A binder for the DUF465 domain-containing protein from Hymenobacter had to solve a problem of mixed chemistry. The site was a largely helical surface of leucines, alanines and valine, with charged and polar groups among them. Burying nonpolar surface is generally favorable, but polar groups that lose their water need new partners.

The target sequence was: MHPISHVTIDEFTALTPADHSLALHHYGQQITLLENRLQLPGRADARDIMQDELSRCLTLRKLHVAALAEQLALLPTRVAAAA

The starting design, a 94-residue minibinder, was: MENKEMIELIEKMAKLAGFSEEEKNANIKQAENAGSDKEDLLEAIVDFMQDIKSVEALKIVGDGIFEVVREELGEEVLKNFKEFFKEFIEKREQ

This is the structural model for those sequences.
Amino acid sequence: MHPISHVTIDEFTALTPADHSLALHHYGQQITLLENRLQLPGRADARDIMQDELSRCLTLRKLHVAALAEQLALLPTRVAAAA
Amino acid sequence: MENKEMIELIEKMAKLAGFSEEEKNANIKQAENAGSDKEDLLEAIVDFMQDIKSVEALKIVGDGIFEVVREELGEEVLKNFKEFFKEFIEKREQ
């Protein structure tokens, strides 16, 4: 089972614009949950874990935005940009 | 498009889509925070579309969304965005 949150690099490259938009929605929901939980008092170790996961979600969301932007021709492809 | 004109268009679309004041203000703030960053603006546009709960509302505000894309991101992006928008709506209808 390969949920959108655990895709390989090859699977990521094959995602469509609609798939990327679903990933944006997924990570947006997770970011909101994590931000809300971080407003509550809690243990330092649990807080560190939530901060790490929040950072991961923010990074992955930005990767999906960039990929969508490439597919819409807002940004050059990474192969073309490396040239 | 001037930032003020874009914000006013988002406000009109949010009202047509039946957004709460909180939803409207959050989308306006995201668009303001994007500034001139085109990836951030694209992200804001997609988030706005995802906040719209009904396909009917999406179809009503679609031309407004396309105008923001055309003016801020360009005609080539708009052409590809229209195909993405069709797929987005089709998934919601099924």
């Amino acid at each position: 089972m390969h949920p959108i949150s655990h895709v390989t690099i090859d699977e990521f490259t094959a995602l469509t614009p609609a798939d990327h938009s679903l990933a944006l929605h997924h990570y947006g929901q997770q970011i909101t949950l994590l931000e809300n939980r971080l407003q509550l008092p809690g243990r330092a170790d649990a807080r560190d874990i939530m901060q790490d996961e929040l950072s991961r979600c923010l990074t992955l969301r930005k990767l999906h935005v960039a990929a969508l932007a490439e597919q819409l021709a807002l940004l050059p492809t990474r192969v073309a940009a490396a040239a | 498009m001037e930032n003020k004109e874009m914000i006013e268009l988002i406000e009109k679309m949010a009202k047509l889509a039946g957004f709460s004041e909180e939803e409207k203000n959050a989308n306006i703030k995201q668009a303001e925070n994007a500034g001139s960053d085109k990836e951030d603006l694209l992200e804001a546009i997609v988030d706005f579309m995802q906040d719209i709960k009904s396909v009917e509302a999406l179809k009503i505000v679609g031309d407004g969304i396309f105008e923001v894309v055309r003016e801020e991101l360009g005609e080539e992006v708009l052409k590809n965005f229209k195909e993405f928008f069709k797929e987005f709506i089709e998934k919601r209808e099924q």

Every structure and binding effect described here was predicted by computation, and none was measured. Each round edited the parent sequence, meaning the best design up to that point. Edits always refer to binder residues, and the binder met the target mainly through its helices 3 and 5.

## Round 1: Val77Leu

Introduced into the parent sequence, Val77Leu impaired predicted binding. Val77, in helix 5, rested against target Leu74. Leucine kept that contact and reached target Leu72, while binder Glu39 lost touch with target Leu75. The longer side chain may have shifted the fit along this target loop.

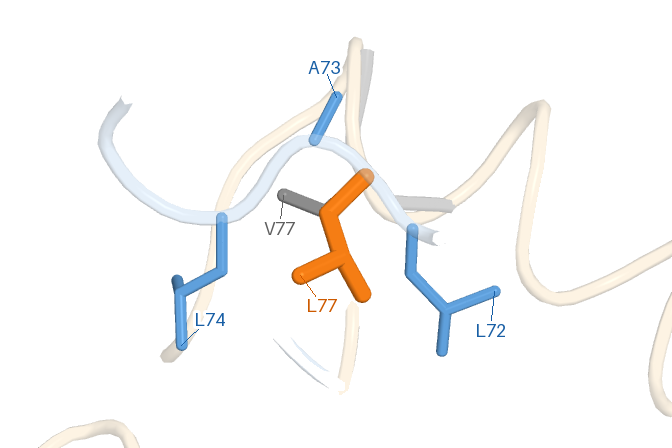
Val77Leu is shown near target Leu72, Ala73 and Leu74, with the old side chain gray, the new one orange and target residues blue. In every panel, a dashed line is a polar contact in that particular model; the text counts only contacts that most of the models share.

## Round 2: Glu76Tyr

The predicted effect of Glu76Tyr was strongly unfavorable. Both side chains at this helix 5 position lay against target Ala73. Elsewhere, binder Glu39 gained contacts with target Val65 and the Ala66 backbone, and binder Phe84 with target Leu68. These contacts did not explain the loss, and the parent sequence was kept.

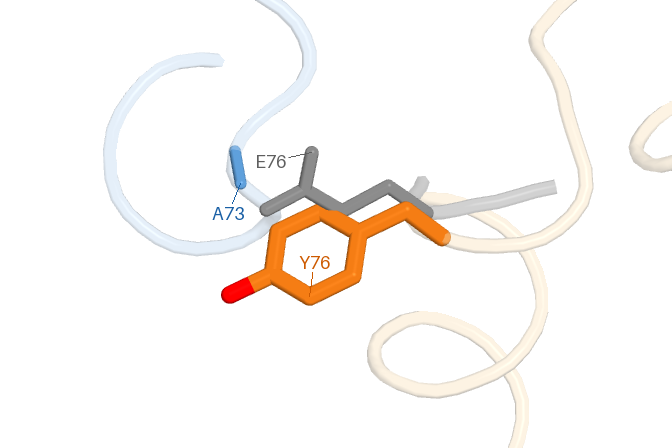
Glu76Tyr is shown beside target Ala73.

## Round 3: Asp40Asn/Leu73Gln

Under Asp40Asn/Leu73Gln, modelled binding was severely impaired, and the binder could not be placed reliably. Asp40, in helix 3, had formed a salt bridge with target Lys62, and Leu73, in helix 4, had touched target Leu74. Losing the charge or making a nonpolar contact polar could each have been responsible.

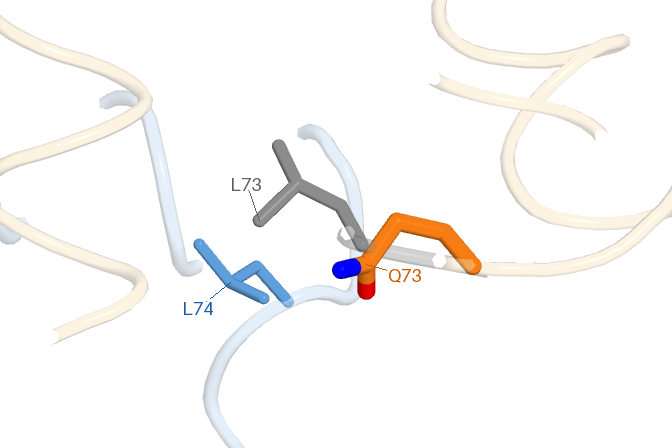
Leu73Gln is overlaid on the parent's pose beside target Leu74.

## Round 4: Leu42Val/Asn80Glu

The Leu42Val/Asn80Glu mutant looked like a large step backward in the prediction, with no dependable binding arrangement. Leu42, in helix 3, had nestled among target Leu68, Ala69, Leu72 and Leu74. Asn80, in helix 5, had hydrogen-bonded to the backbone of target Leu72. Valine has less reach, and glutamate lacks asparagine's amide donor, so either edit might have hurt.

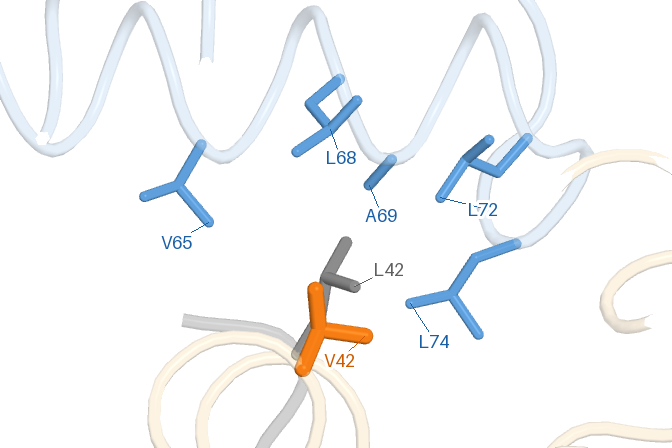
Leu42Val is overlaid on the parent's pose among target Val65, Leu68, Ala69, Leu72 and Leu74.

## Round 5: Asp47Glu/Phe84Met

For Asp47Glu/Phe84Met, the prediction was reduced binding. In helix 3, Asp47 had paired with target Arg61, whereas the longer glutamate touched target Leu24 and hydrogen-bonded to His25. In helix 5, methionine kept Phe84's contacts with target Pro17 and Ala18 but not Ser21. Binder Gln50 gained a hydrogen bond to that serine, apparently too little compensation for the lost salt bridge or ring.

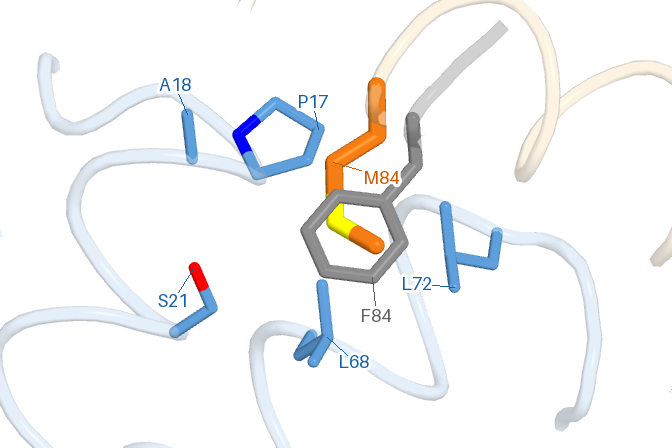
Phe84Met is shown near target Pro17, Ala18, Ser21, Leu68 and Leu72.

## Round 6: Glu76Ser/Phe84Tyr

Placed in the parent sequence, Glu76Ser/Phe84Tyr weakened computed binding. Serine gave up the contact with target Ala73 and only grazed Leu72. Tyrosine left target Ala18, kept Pro17, reached Leu68 and Leu72, and hydrogen-bonded to Ser21. Those gains did not carry the pair, although tyrosine was never tested alone.

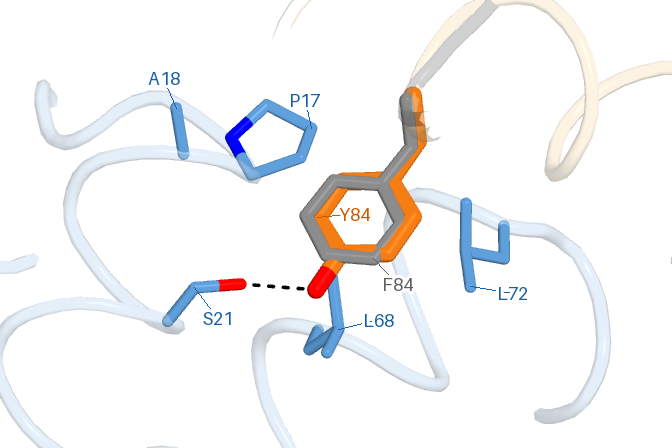
Glu76Ser's partner edit, Phe84Tyr, is shown near target Pro17, Ala18, Ser21, Leu68 and Leu72.

## Round 7: Val77Ile

The computed effect of Val77Ile on binding was unfavorable. Isoleucine met target Leu74 as valine had, and binder Phe84 gained contacts with target Leu68 and Leu72. No lost contact explained the result, but together with round 1 it suggested little room for anything larger than valine.

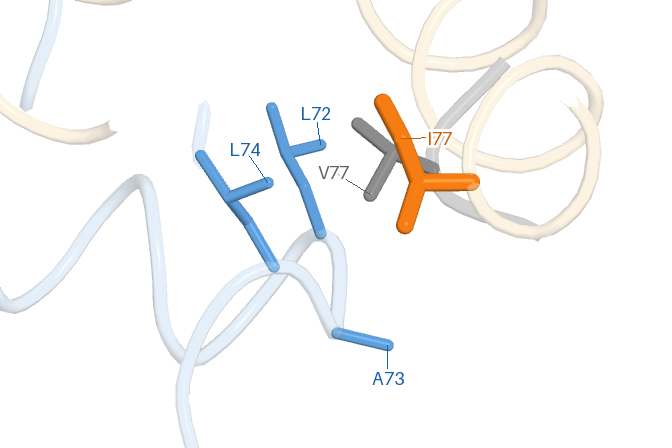
Val77Ile is shown near target Leu72, Ala73 and Leu74.

## Round 8: Phe88His

Predicted binding under Phe88His was impaired. Both rings at this helix 5 position only brushed target Ser21, to which binder Gln50 gained a hydrogen bond. The contacts offered no clear cause, though a more polar ring might have supported the binder's own packing less well.

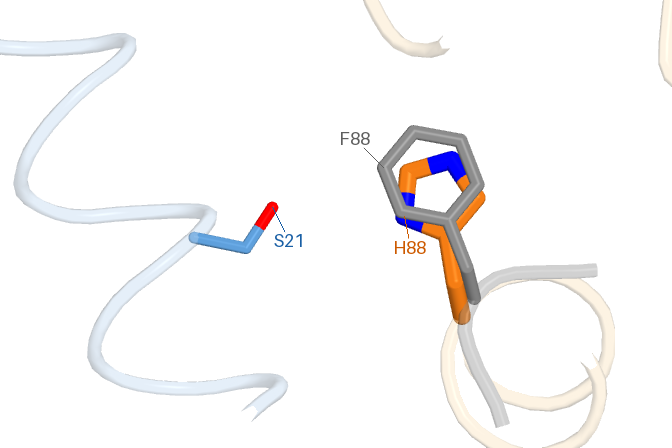
Phe88His is shown beside target Ser21.

## Round 9: Leu42Phe/Glu76Arg

The Leu42Phe/Glu76Arg mutant looked like a major setback for predicted binding, and its placement was uncertain. Phenylalanine may have been too bulky for the hollow around target Leu68 and Leu72. However, the charge reversal beside target Ala73 came with it, and round 2 had shown that position 76 was sensitive by itself.

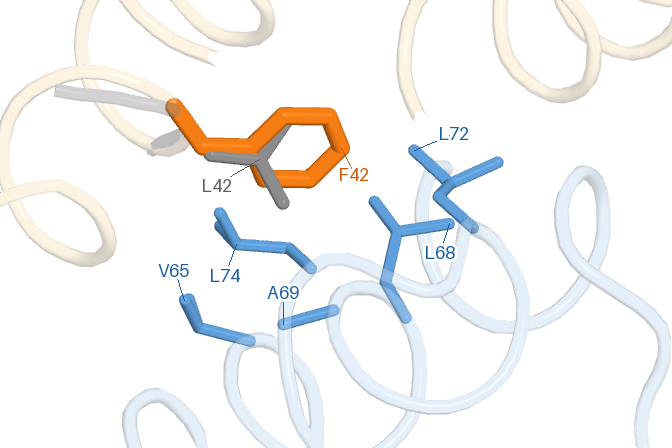
Leu42Phe is overlaid on the parent's pose among target Val65, Leu68, Ala69, Leu72 and Leu74.

## Round 10: Glu43Arg/Phe81Ser

Glu43Arg/Phe81Ser was predicted to reduce binding sharply, and no trustworthy complex emerged. Glu43, in helix 3, had lain against target Val65 and formed salt bridges with Arg61 and Lys62, both of which would be expected to repel arginine. Phe81, in helix 5, had scarcely reached target Leu72, but serine there may have weakened the binder's core.

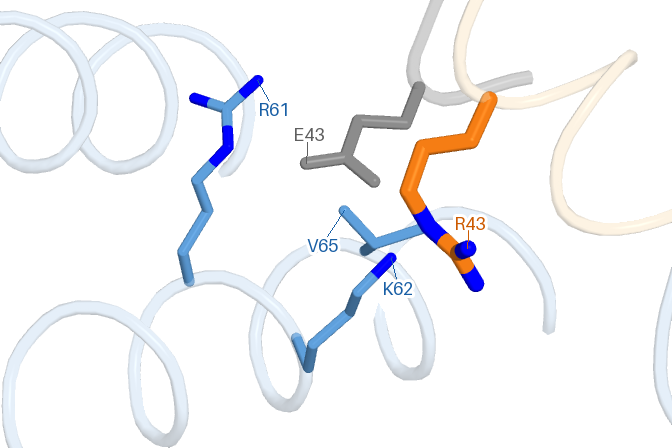
Glu43Arg is overlaid on the parent's pose near target Arg61, Lys62 and Val65.

## Round 11: Glu39Leu/Lys91Arg

Introduced into the parent sequence, Glu39Leu/Lys91Arg boosted predicted binding. In helix 3, Glu39 had touched target Leu75, and leucine added Val65, giving these nonpolar residues a matching neighbor. In helix 5, arginine kept Lys91's contact with target Ala18 and added a hydrogen bond to Thr16 and a salt bridge with Asp19, plausibly through its broad guanidinium group. The credit could not be divided, and both edits were carried forward.

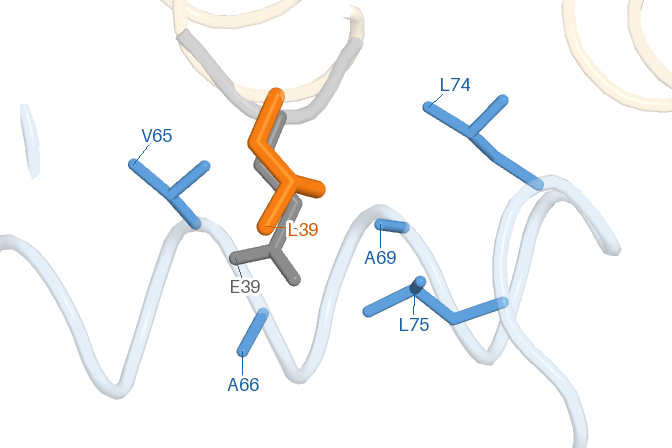
Glu39Leu is shown near target Val65, Ala66, Ala69, Leu74 and Leu75.

## Round 12: Leu42Ala/Glu76Lys

The modelled effect of Leu42Ala/Glu76Lys was highly unfavorable, with no reliable docking geometry. Alanine probably left the hollow among target Leu68, Ala69, Leu72 and Leu74 underfilled, while lysine reversed the charge beside Ala73. Smaller and larger replacements for Leu42 had now all fared badly, but always alongside another edit.

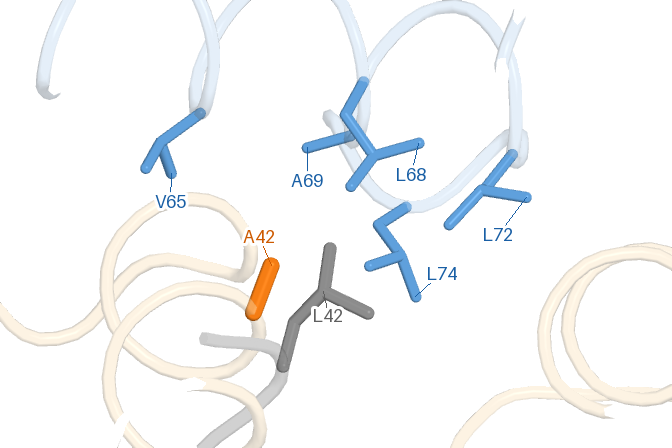
Leu42Ala is shown among target Val65, Leu68, Ala69, Leu72 and Leu74.

## Round 13: Arg91Tyr

Under Arg91Tyr, computed binding was impaired. Tyrosine lay against target Leu22 and gave up arginine's interactions with Thr16, Ala18 and Asp19. This single edit suggested that a positive hydrogen-bond donor suited the polar edge of the site better than a neutral ring.

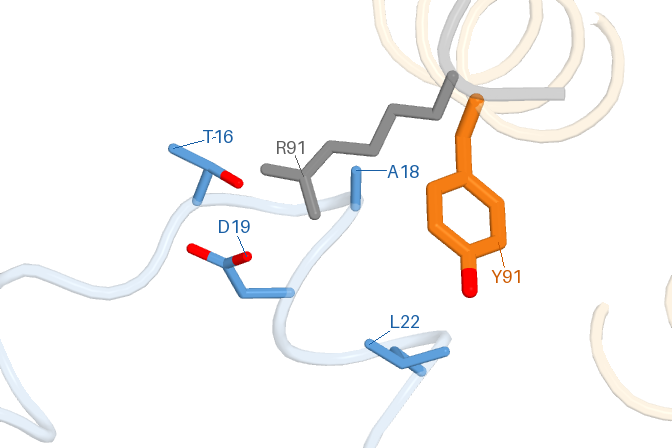
Arg91Tyr is shown near target Thr16, Ala18, Asp19 and Leu22.

## Round 14: Leu39Ala

The Leu39Ala mutant looked like a step backward in predicted binding. Leucine had spanned target Val65 and Leu75, whereas alanine only skimmed Val65 and Leu74. Being nonpolar was apparently not enough without the length to cover the patch.

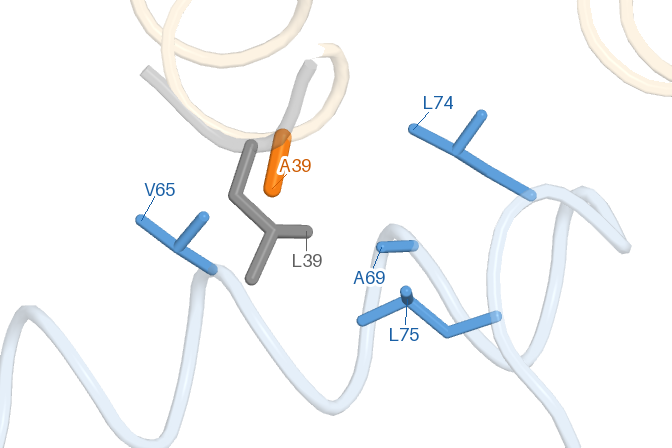
Leu39Ala is shown near target Val65, Ala69, Leu74 and Leu75.

## Round 15: Val46Pro

For Val46Pro, the prediction was greatly reduced binding, with the binder's position left in doubt. Val46 had sat against target Ser21 and Leu24. Proline cannot donate a backbone hydrogen bond, so it probably distorted helix 3, which carried much of the interface.

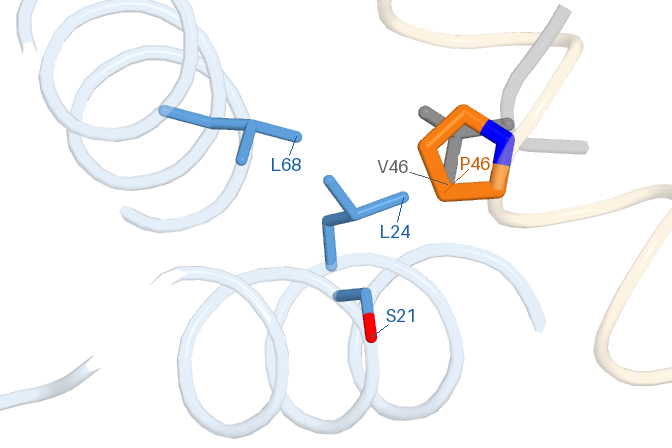
Val46Pro is shown near target Ser21, Leu24 and Leu68.

## Round 16: Asp47Arg/Glu87Pro

Placed in the parent sequence, Asp47Arg/Glu87Pro weakened modelled binding. Arginine replaced the salt bridge to target Arg61 with a close approach of like charges. Proline lost Glu87's faint contact with target Pro17 and Ala18 and may have strained helix 5. Binder Leu39, Val46 and Phe84 lost target Val65, Ser21 and Ala18, respectively, although Phe84 gained Leu68. Either edit could have unsettled the fit.

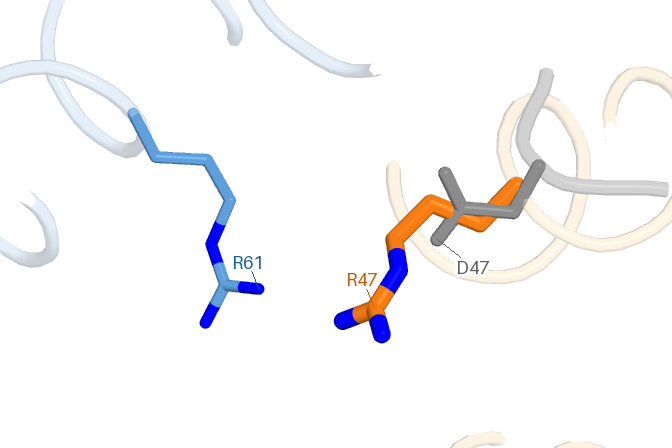
Asp47Arg is shown beside target Arg61.

## Round 17: Gln50Phe

The predicted effect of Gln50Phe was favorable. Gln50, in helix 3, had touched target His25 and hydrogen-bonded to the Ser21 backbone. Phenylalanine gave up that bond but covered target Ser21, Leu22 and His25, while binder Phe88 lost contact with Ser21. Burial under a broad ring apparently outweighed the hydrogen bond, and the edit joined the parent sequence.

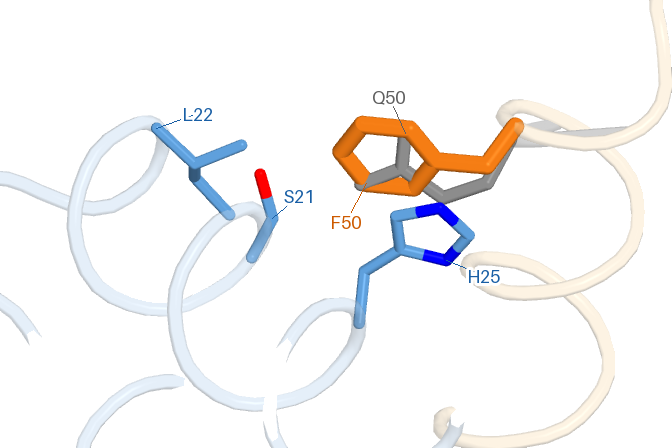
Gln50Phe is shown near target Ser21, Leu22 and His25.

## Round 18: Val77Leu/Phe88Leu

Expected binding under Val77Leu/Phe88Leu was impaired. Leu77 again added target Leu72 to its contact with Leu74, and Leu88 met target Ala18 where phenylalanine had been near Ser21. Binder Phe84 gained target Leu68 and Leu72, but binder Glu76 lost Ala73. The result fitted the earlier preference for valine, though Phe88Leu may have contributed.

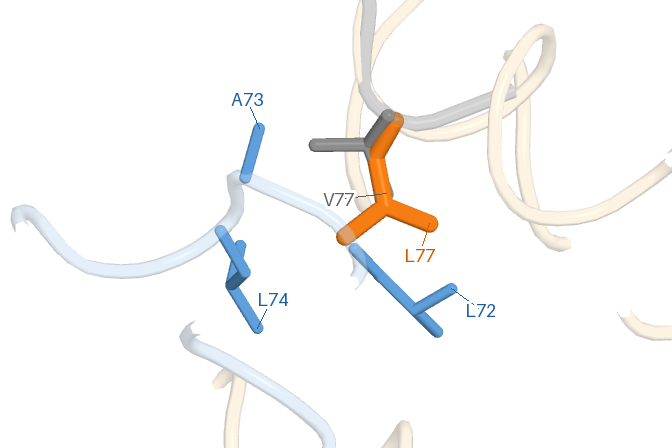
Val77Leu is shown near target Leu72, Ala73 and Leu74.

## What the target wanted

The best design came from round 17 and carried Glu39Leu/Gln50Phe/Lys91Arg. Its predicted binding was far better than that of the start, and its interface was modelled with confidence.

The final sequence was: MENKEMIELIEKMAKLAGFSEEEKNANIKQAENAGSDKLDLLEAIVDFMFDIKSVEALKIVGDGIFEVVREELGEEVLKNFKEFFKEFIERREQ

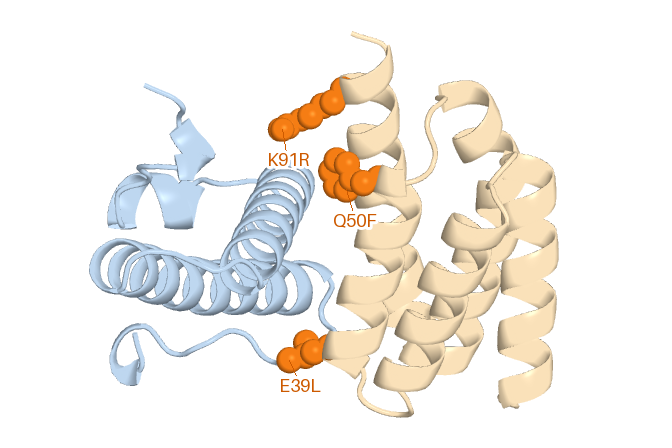
The final complex is shown with the target pale blue, the binder pale orange and the side chains that differ from the start as orange spheres.

The predictions favored fitted nonpolar side chains over the target's leucine-rich patch: binder Leu42 in the hollow, Leu39 across target Val65 and Leu75, and Leu73 and a compact Val77 against target Leu74. On the target's neighboring helix, they favored binder Val46 at Leu24, Phe50 over Ser21, Leu22 and His25, and Phe84 at Pro17 and Ala18.

Around these, the favored design matched polar groups. Binder Glu43 and Asp47 paired with target Arg61, Arg91 with target Asp19 and Thr16, and Asn80 with the target Leu72 backbone. Binder Glu76 and Phe88 were best retained despite their modest contacts. The support for Leu42, Glu43, Asp47, Leu73, Asn80 and Phe84 came from contacts and paired edits, so it was less direct.

The predictions argued against proline in the interface helices, positive charge facing target Arg61, shrinking binder position 39 and enlarging position 77. Extra contacts alone were a poor guide, since several variants gained them and were still predicted to bind less well.